The target is a cupin domain-containing protein from Natrialbaceae.

Target sequence: MKSVRLSELELGDAWYENDETVRWRDNLPLTPGTPGTSDVAAEDFVAVYFEVEPGKRVGTHTDSEEEILLVMEGTVGVSVGDDDGELEAGEMAVVPPKVPHSVRNVGDEPAAVLGVFPAGEVHHEFDEPVMPFEEREFVSRHETNSDN

Starting binder: SRRARRALRIIERALDHIERLAAEIAAAIEAAGREDTRDLRIFVFLVKYAAHQLFQEFRRTAGSDDLEDVIEEMAEKFARLFDRQAGRILRRLQ

This is the structural model for those sequences.
Amino acid sequence: MKSVRLSELELGDAWYENDETVRWRDNLPLTPGTPGTSDVAAEDFVAVYFEVEPGKRVGTHTDSEEEILLVMEGTVGVSVGDDDGELEAGEMAVVPPKVPHSVRNVGDEPAAVLGVFPAGEVHHEFDEPVMPFEEREFVSRHETNSDN
Amino acid sequence: SRRARRALRIIERALDHIERLAAEIAAAIEAAGREDTRDLRIFVFLVKYAAHQLFQEFRRTAGSDDLEDVIEEMAEKFARLFDRQAGRILRRLQ
């Protein structure tokens, strides 16, 4: 069985130019080919692992698929549409597809969260360009070997 | 195929440009005597991201009549992005 240790992933930095509270780090642990990730593949799911420092948040965005969130460490505030809630380590939430949401660290220690989507291709759209990429839209998708 | 070879040369040239910018940033960090390599780490991750996106798009459009145009457009977009990001980093080091 192949496995991945999430704490050992290389995470990419992401932030908003016009809002210093928007800053997080993430990667796709089960999507081989992505820089800094593992060689473990999930074909029918995409997972996003992300970390948020105290006082910071993930930029508001929508995803093309339903998302299950699991808080692994820390305490986060989660906004889903007009609903707000707080989650501690060990707690989960569901984000419906195409509903604007954000995750903020409301604690005093780094937060670690896992998001899982029941699809091999997920489209994300942020409400502002995400640095350093200068893009609002991203696609998380599995790569097969080029022998297709 | 001729289209695939031409598209791969476009990718190669874009990545060569980006790698030269990374080398320039690394040299500037060393000349400035800086120990914080956060900007270089972010830039290098961005290089890996661009390479991933270019090859992913190449595979997605392989066999298409517009392969070269799609790849050239994406490569030019990344070239502009990397020029801007390198400029930001180099100015901060001065």

All structures and binding outcomes here are computed predictions, with no measured affinities behind them.

The first trial is K77S+L81E, and as a result predicted affinity falls steeply. In the starting binder, which is the parent sequence at this point, both residues sit on helix 3. K77 forms a salt bridge with target E135, and L81 rests against target F133 and E134. The variant cannot be placed reliably on the target, so its contacts are unknown. Serine gives up the positive charge, while glutamate puts a negative one beside an aromatic ring and another acid. Either could plausibly hurt.

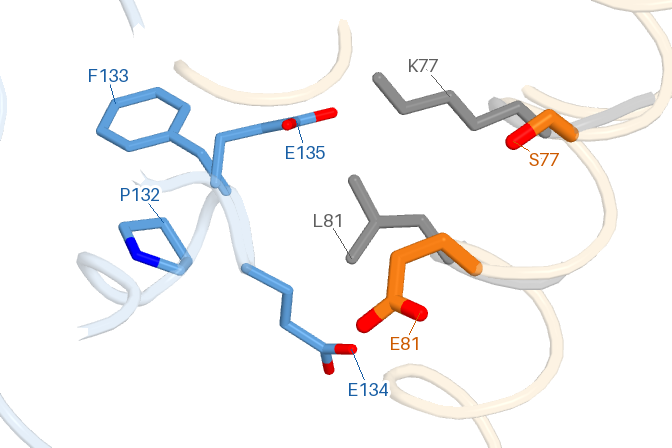
L81E and K77S near target P132, F133, E134 and E135, with the variant overlaid on the earlier design's pose and old side chains in gray, new ones in orange and target residues in blue. The close-ups each come from a single predicted structure, whose polar contacts are dashed; the discussion ignores those that don't recur across predictions.

Next is A62R+R92K: predicted binding improves over the parent sequence. Binder position 62 is in a loop and position 92 is on helix 3, and neither holds a lasting contact with the target before or after. The contacts therefore don't explain the gain, and I can't assign it to one mutation. Both are carried forward.

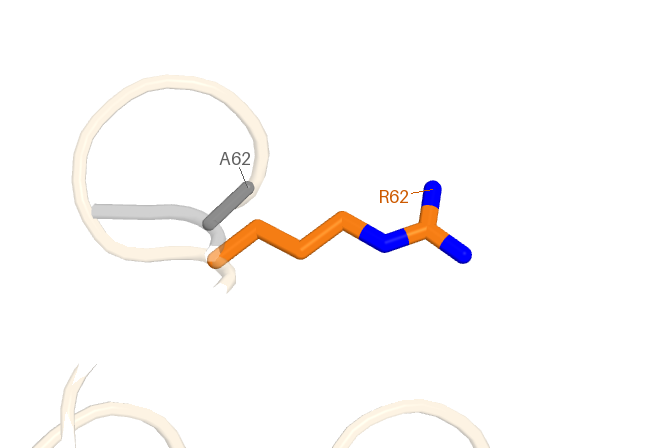
A62R, with no target residue near enough to draw.

Relative to the new parent sequence, R38N+I42V+R60E weakens the modelled association. All three positions are on helix 2. Asparagine at 38 loses the salt bridge to target D13, although it also removes a positive charge from the vicinity of target R23. Valine at 42 still touches target D13, W15 and P132, as isoleucine does. Glutamate at 60 turns a like-charge encounter with target R141 into a salt bridge. That sounds attractive, but whatever it contributes seems to be outweighed, perhaps by the lost D13 pairing or by valine filling its space less well.

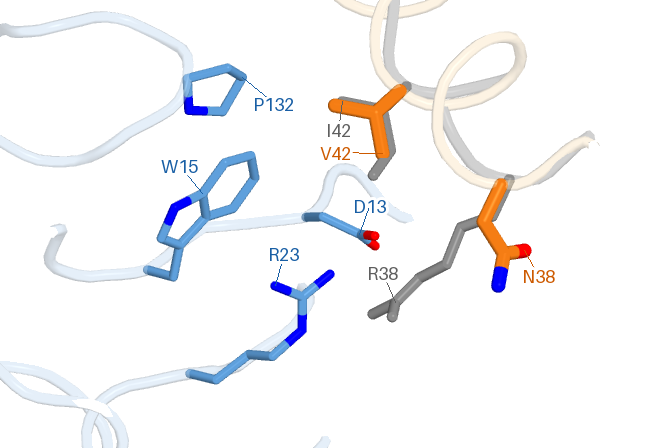
I42V and R38N with target D13, W15, R23 and P132.

With F45D+L46N+Y49H, the binder is predicted to hold the target far less tightly. These positions form a hydrophobic stretch of helix 2 in the parent sequence. F45 lies across target E10, L11, G12 and P35, L46 meets target P132 and F133, and Y49 also leans on F133. No dependable binding arrangement emerges for the variant. The likely trouble is that smaller, more polar side chains cover this patch poorly and are costly to strip of water, although the three effects can't be separated.

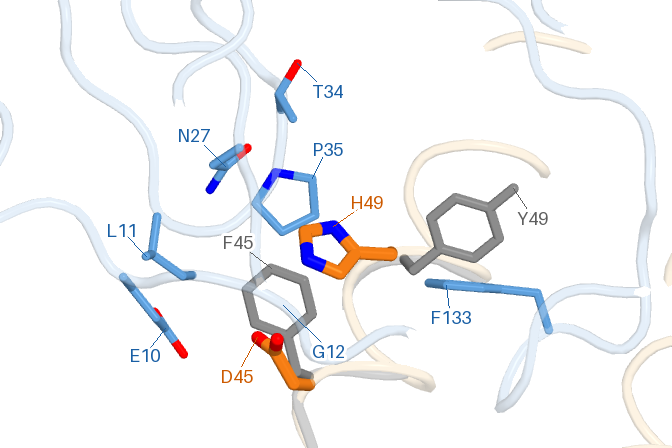
Y49H and F45D, overlaid on the earlier design's pose, with target E10, L11, G12, N27, T34, P35 and F133.

As a result of R38G+K77R, computed affinity decreases. Glycine at binder position 38 has no side chain to pair with target D13, and it tends to destabilize helices. Arginine at 77 keeps the positive charge but only grazes target E135, where lysine makes a salt bridge. Binder Q56 also loses touch with target R141. This is another setback involving the loss of R38, which suggests its pairing is useful, but again it isn't tested alone.

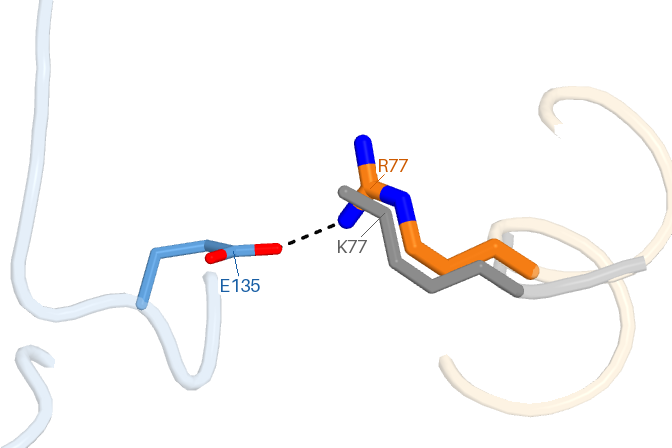
K77R beside target E135.

F45S+L81F comes next, and predicted binding deteriorates sharply versus the parent sequence. The model finds no trustworthy placement for this variant. Serine is much too small to replace the binder's F45 ring over target E10, L11, G12 and P35. Phenylalanine at 81 stays hydrophobic but is bulkier than the leucine that fits against target F133 and E134. A hole at one site, crowding at the other, or both could account for the result.

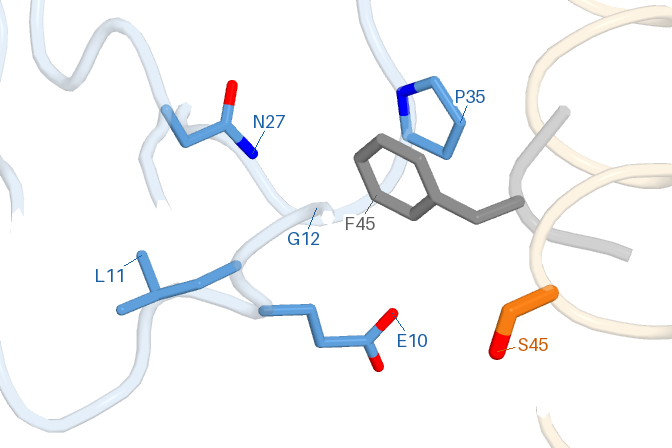
F45S with target E10, L11, G12, N27 and P35.

Compared with the parent sequence, F45E+L81F greatly weakens the predicted association, and again the complex is too uncertain to read contacts from. Glutamate is longer than serine, but it offers no flat nonpolar face to target P35 and would bring a negative charge close to target E10. It is tempting to blame binder position 45 entirely. However, this trial and the previous one share L81F, so they don't establish which position is responsible.

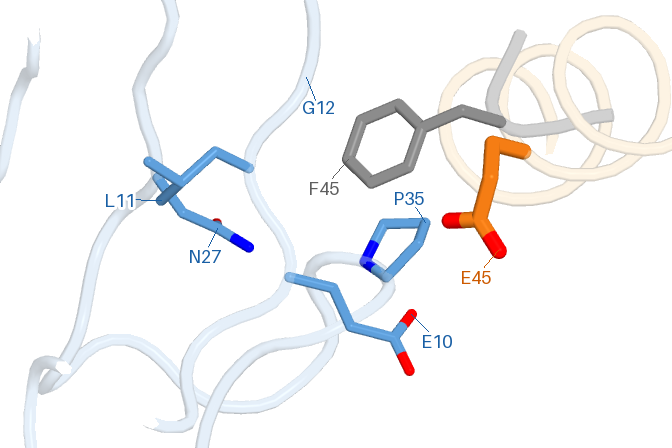
F45E with target E10, L11, G12, N27 and P35.

With I42L+K77R, the modelled binder grips the target much less tightly. Binder I42 touches target D13, W15 and P132, whereas leucine keeps only P132. Nearby, binder R41 loses its salt bridge to D13, and binder F45 comes away from target E10 and L11. Arginine at 77 does pair with target E135 this time. Since the losses cluster around position 42, my inference is that leucine's different branching unsettles this part of helix 2, even though it is the same size as isoleucine.

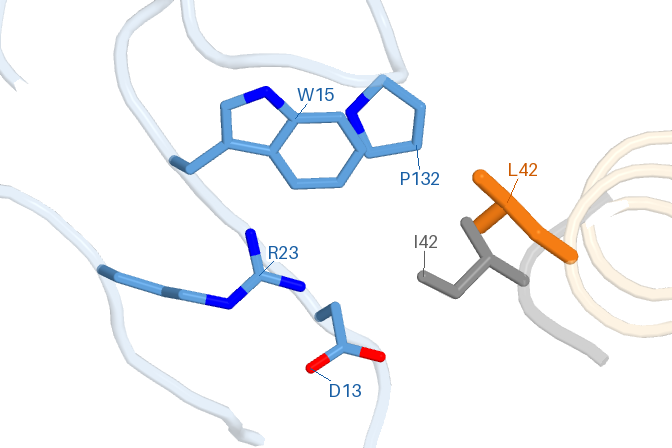
I42L with target D13, W15, R23 and P132.

The single mutation R84F causes a large drop in predicted affinity. In the parent sequence, R84 on helix 3 makes a salt bridge with target E134, and with phenylalanine there the binder no longer docks convincingly. Here the effect does belong to one substitution. A nonpolar ring cannot complement a carboxylate as arginine does, so the lost pairing is the likely cause, possibly compounded by an awkward fit.

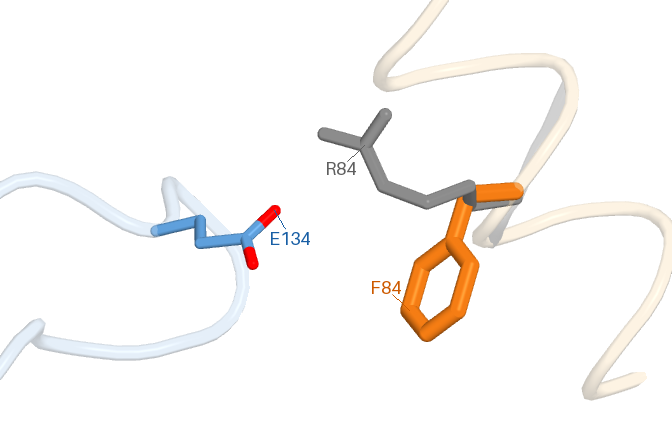
R84F beside target E134.

For E72R, predicted binding holds roughly steady versus the parent sequence. This helix 3 position has no persistent target contact as either glutamate or arginine. Much of the target's contact surface is acidic, but making the binder more positive at a remote site evidently isn't enough to help here. The parent sequence stays as it is.

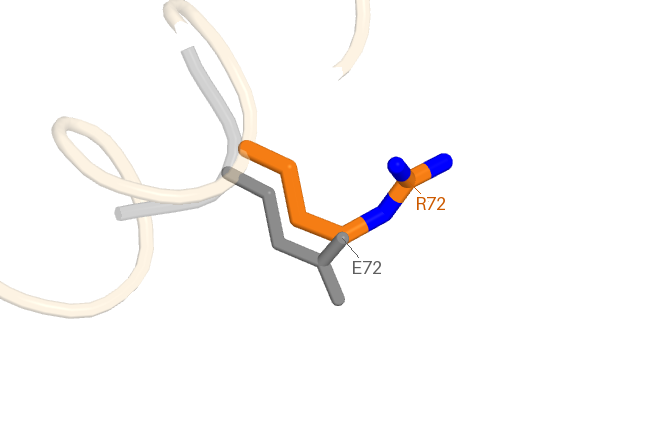
E72R, with no target residue within drawing range.

Relative to the parent sequence, K77A weakens the computed association. Alanine suits a helix, but it is short and uncharged, so the binder's salt bridge to target E135 disappears with nothing in its place. This isolates position 77 and suggests that the pairing is worth keeping. The penalty is milder than for K77S+L81E, which hints that L81E added damage of its own, although serine and alanine aren't equivalent.

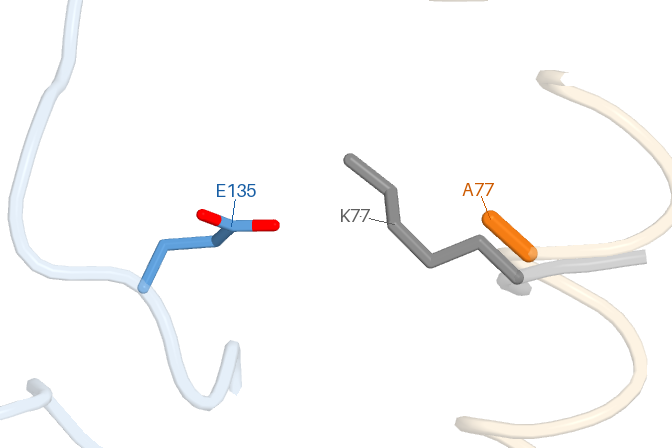
K77A beside target E135.

With K48R, the binder is predicted to bind more tightly. Lysine and arginine at this helix 2 position have the same partners, forming a salt bridge with target E10 and resting against target P35. The gain may lie in the quality of those contacts, since arginine's flat guanidinium group can offer more hydrogen bonds to a carboxylate and a broader surface to proline. K48R joins the parent sequence.

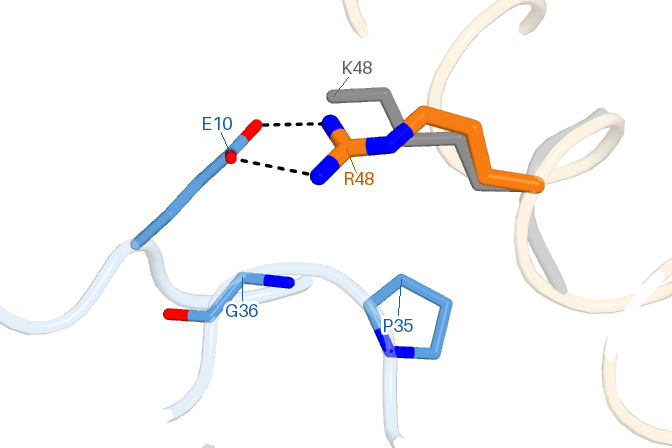
K48R with target E10, P35 and G36.

As a result of Q56L+R60S+L81A, expected affinity falls a long way. On helix 2, leucine at 56 touches target E143 instead of R141, and serine at 60 leaves R141 altogether. On helix 3, alanine at 81 gives up target F133 and E134 and only brushes P132. Binder Q85 also loses its hydrogen bonds to the P132 backbone and to E134, and binder R88 loses its salt bridge with E134. That pattern suggests L81 helps seat helix 3 so its polar neighbors can reach their partners, though the other mutations may contribute.

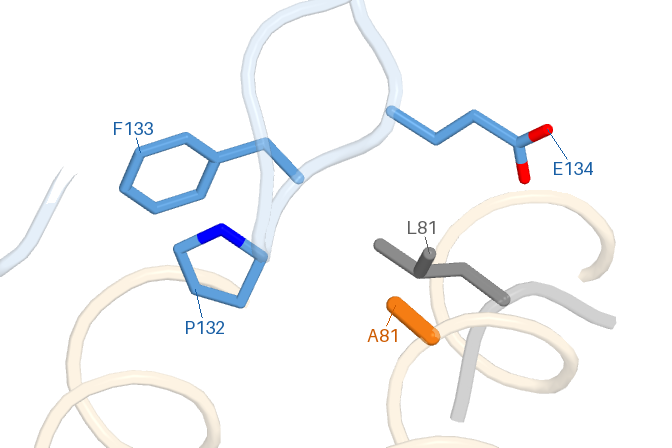
L81A with target P132, F133 and E134.

Then comes H52M+Q85Y: modelled binding deteriorates badly versus the parent sequence. Methionine at 52 on helix 2 still lies against target G33, T34 and P35, but it cannot reproduce histidine's hydrogen bond to the G33 backbone. Tyrosine at 85 touches target W15 and gives up glutamine's hydrogen bonds to the P132 backbone and E134. The contact between binder Q56 and target R141 goes too. Nonpolar contact seems a poor substitute for these polar interactions, at one position or both.

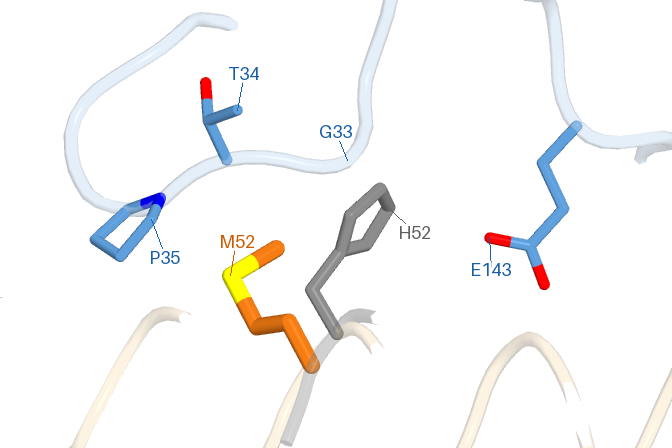
H52M with target G33, T34, P35 and E143.

Against the parent sequence, R48K+Q56R weakens the predicted association. Lysine at binder position 48 keeps target E10 and P35 as partners, but it undoes a mutation already found to help. Arginine at 56 touches target R141 and E143, placing its positive charge next to that of R141. Binder H52 gains contact with E143, while binder R60 stops resting against R141. Repulsion at 56 is plausible, but the reversion alone might explain the decline.

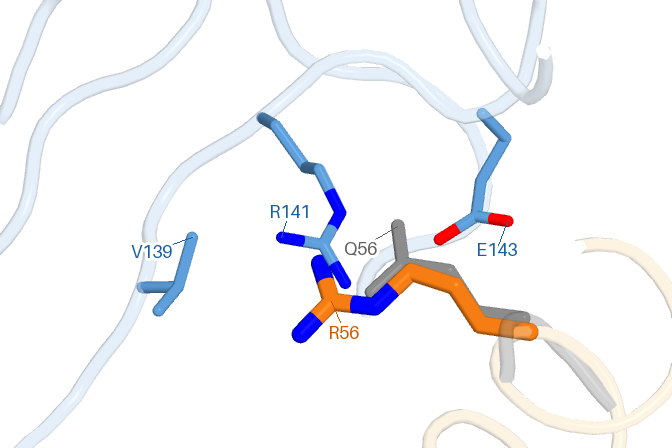
Q56R with target V139, R141 and E143.

With I18G+E72R+Q85R, the binder is expected to bind more tightly. Neither position 18 on helix 1 nor position 72 makes a sustained target contact, before or after. Arginine at 85 trades glutamine's hydrogen bonds for a salt bridge with target E134 and lies against that residue. Binder R88 also gains a salt bridge with target E17, while binder R60 loses its direct contact with target R141. Q85R is the likeliest contributor, particularly as E72R alone made little difference earlier, but it isn't isolated. All three mutations are carried forward.

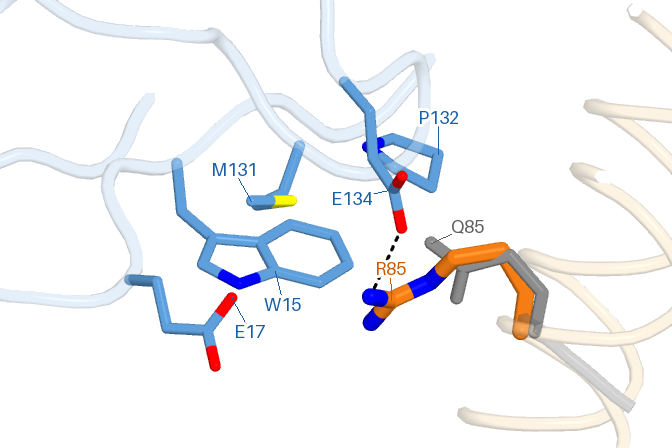
Q85R with target W15, E17, M131, P132 and E134.

F45R+R60Y+L81Q lowers predicted affinity drastically, leaving no credible model of the complex. Arginine at binder position 45 could in principle pair with target E10, but it gives up the ring that covers E10, L11, G12 and P35. Glutamine at 81 puts a polar group where leucine meets target F133. Tyrosine at 60 removes the like charge near target R141. Losing the two hydrophobic side chains probably dominates, in keeping with the other variants at those positions.

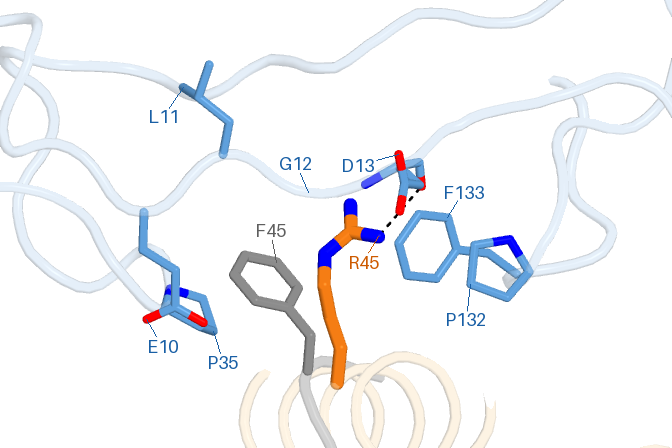
F45R with target E10, L11, G12, D13, P35, P132 and F133.

With R9A, predicted binding stays about level with the parent sequence. Binder position 9 is on helix 1, and neither arginine nor alanine engages the target there, so little change is unsurprising. The mutation is not kept.

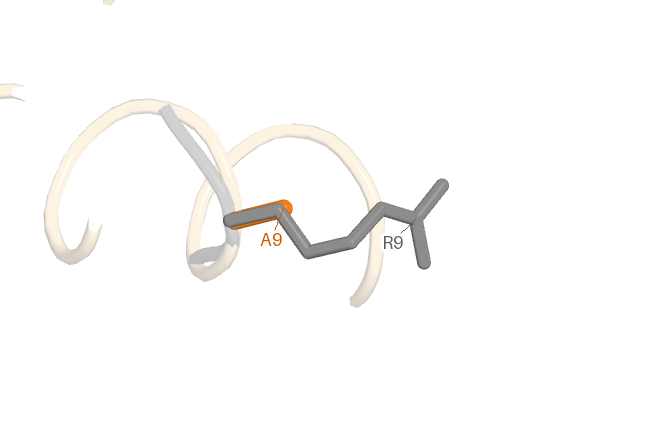
R9A, with no target residue close enough to show.

The best design overall is the one produced by I18G+E72R+Q85R. It differs from the start by I18G+K48R+A62R+E72R+Q85R+R92K, has a confidently modelled interface and is predicted to bind far better.

Final binder: SRRARRALRIIERALDHGERLAAEIAAAIEAAGREDTRDLRIFVFLVRYAAHQLFQEFRRTRGSDDLEDVIREMAEKFARLFDRRAGRILRKLQ

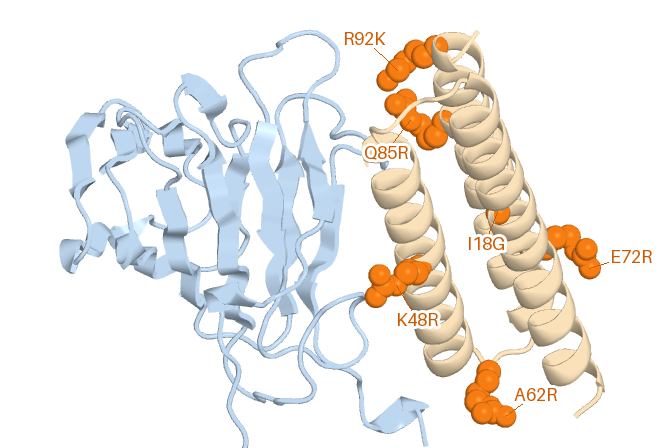
The whole final complex, with the target in pale blue, the binder in pale orange and side chains that differ from the start as orange spheres.

For this target, the predictions favor a well-fitted hydrophobic center on binder helices 2 and 3. That means isoleucine at 42 against target W15 and P132, phenylalanine at 45 over target E10 through G12 and P35, and L46, Y49 and L81 around target F133. Every variant that altered binder position 45 or 81 fared much worse, although always with other mutations present.

Around that center, they favor positive side chains that reach specific target acids. The firmest evidence is for binder R48 with target E10, K77 with E135 and R84 with E134. The best design also pairs binder R41 with target D13, R59 with E143 and D147, R85 with E134 and R88 with E17, and it keeps binder H52 hydrogen-bonded to the target's G33 backbone.

The predictions argue against shrinking the hydrophobic side chains or making them polar, replacing the salt-bridging residues with uncharged ones, and assuming that a similar residue, such as leucine at 42, will fit equally well. The charge changes tested alone away from the interface made little difference, so placing a charge beside its partner appears to matter more than the binder's net charge.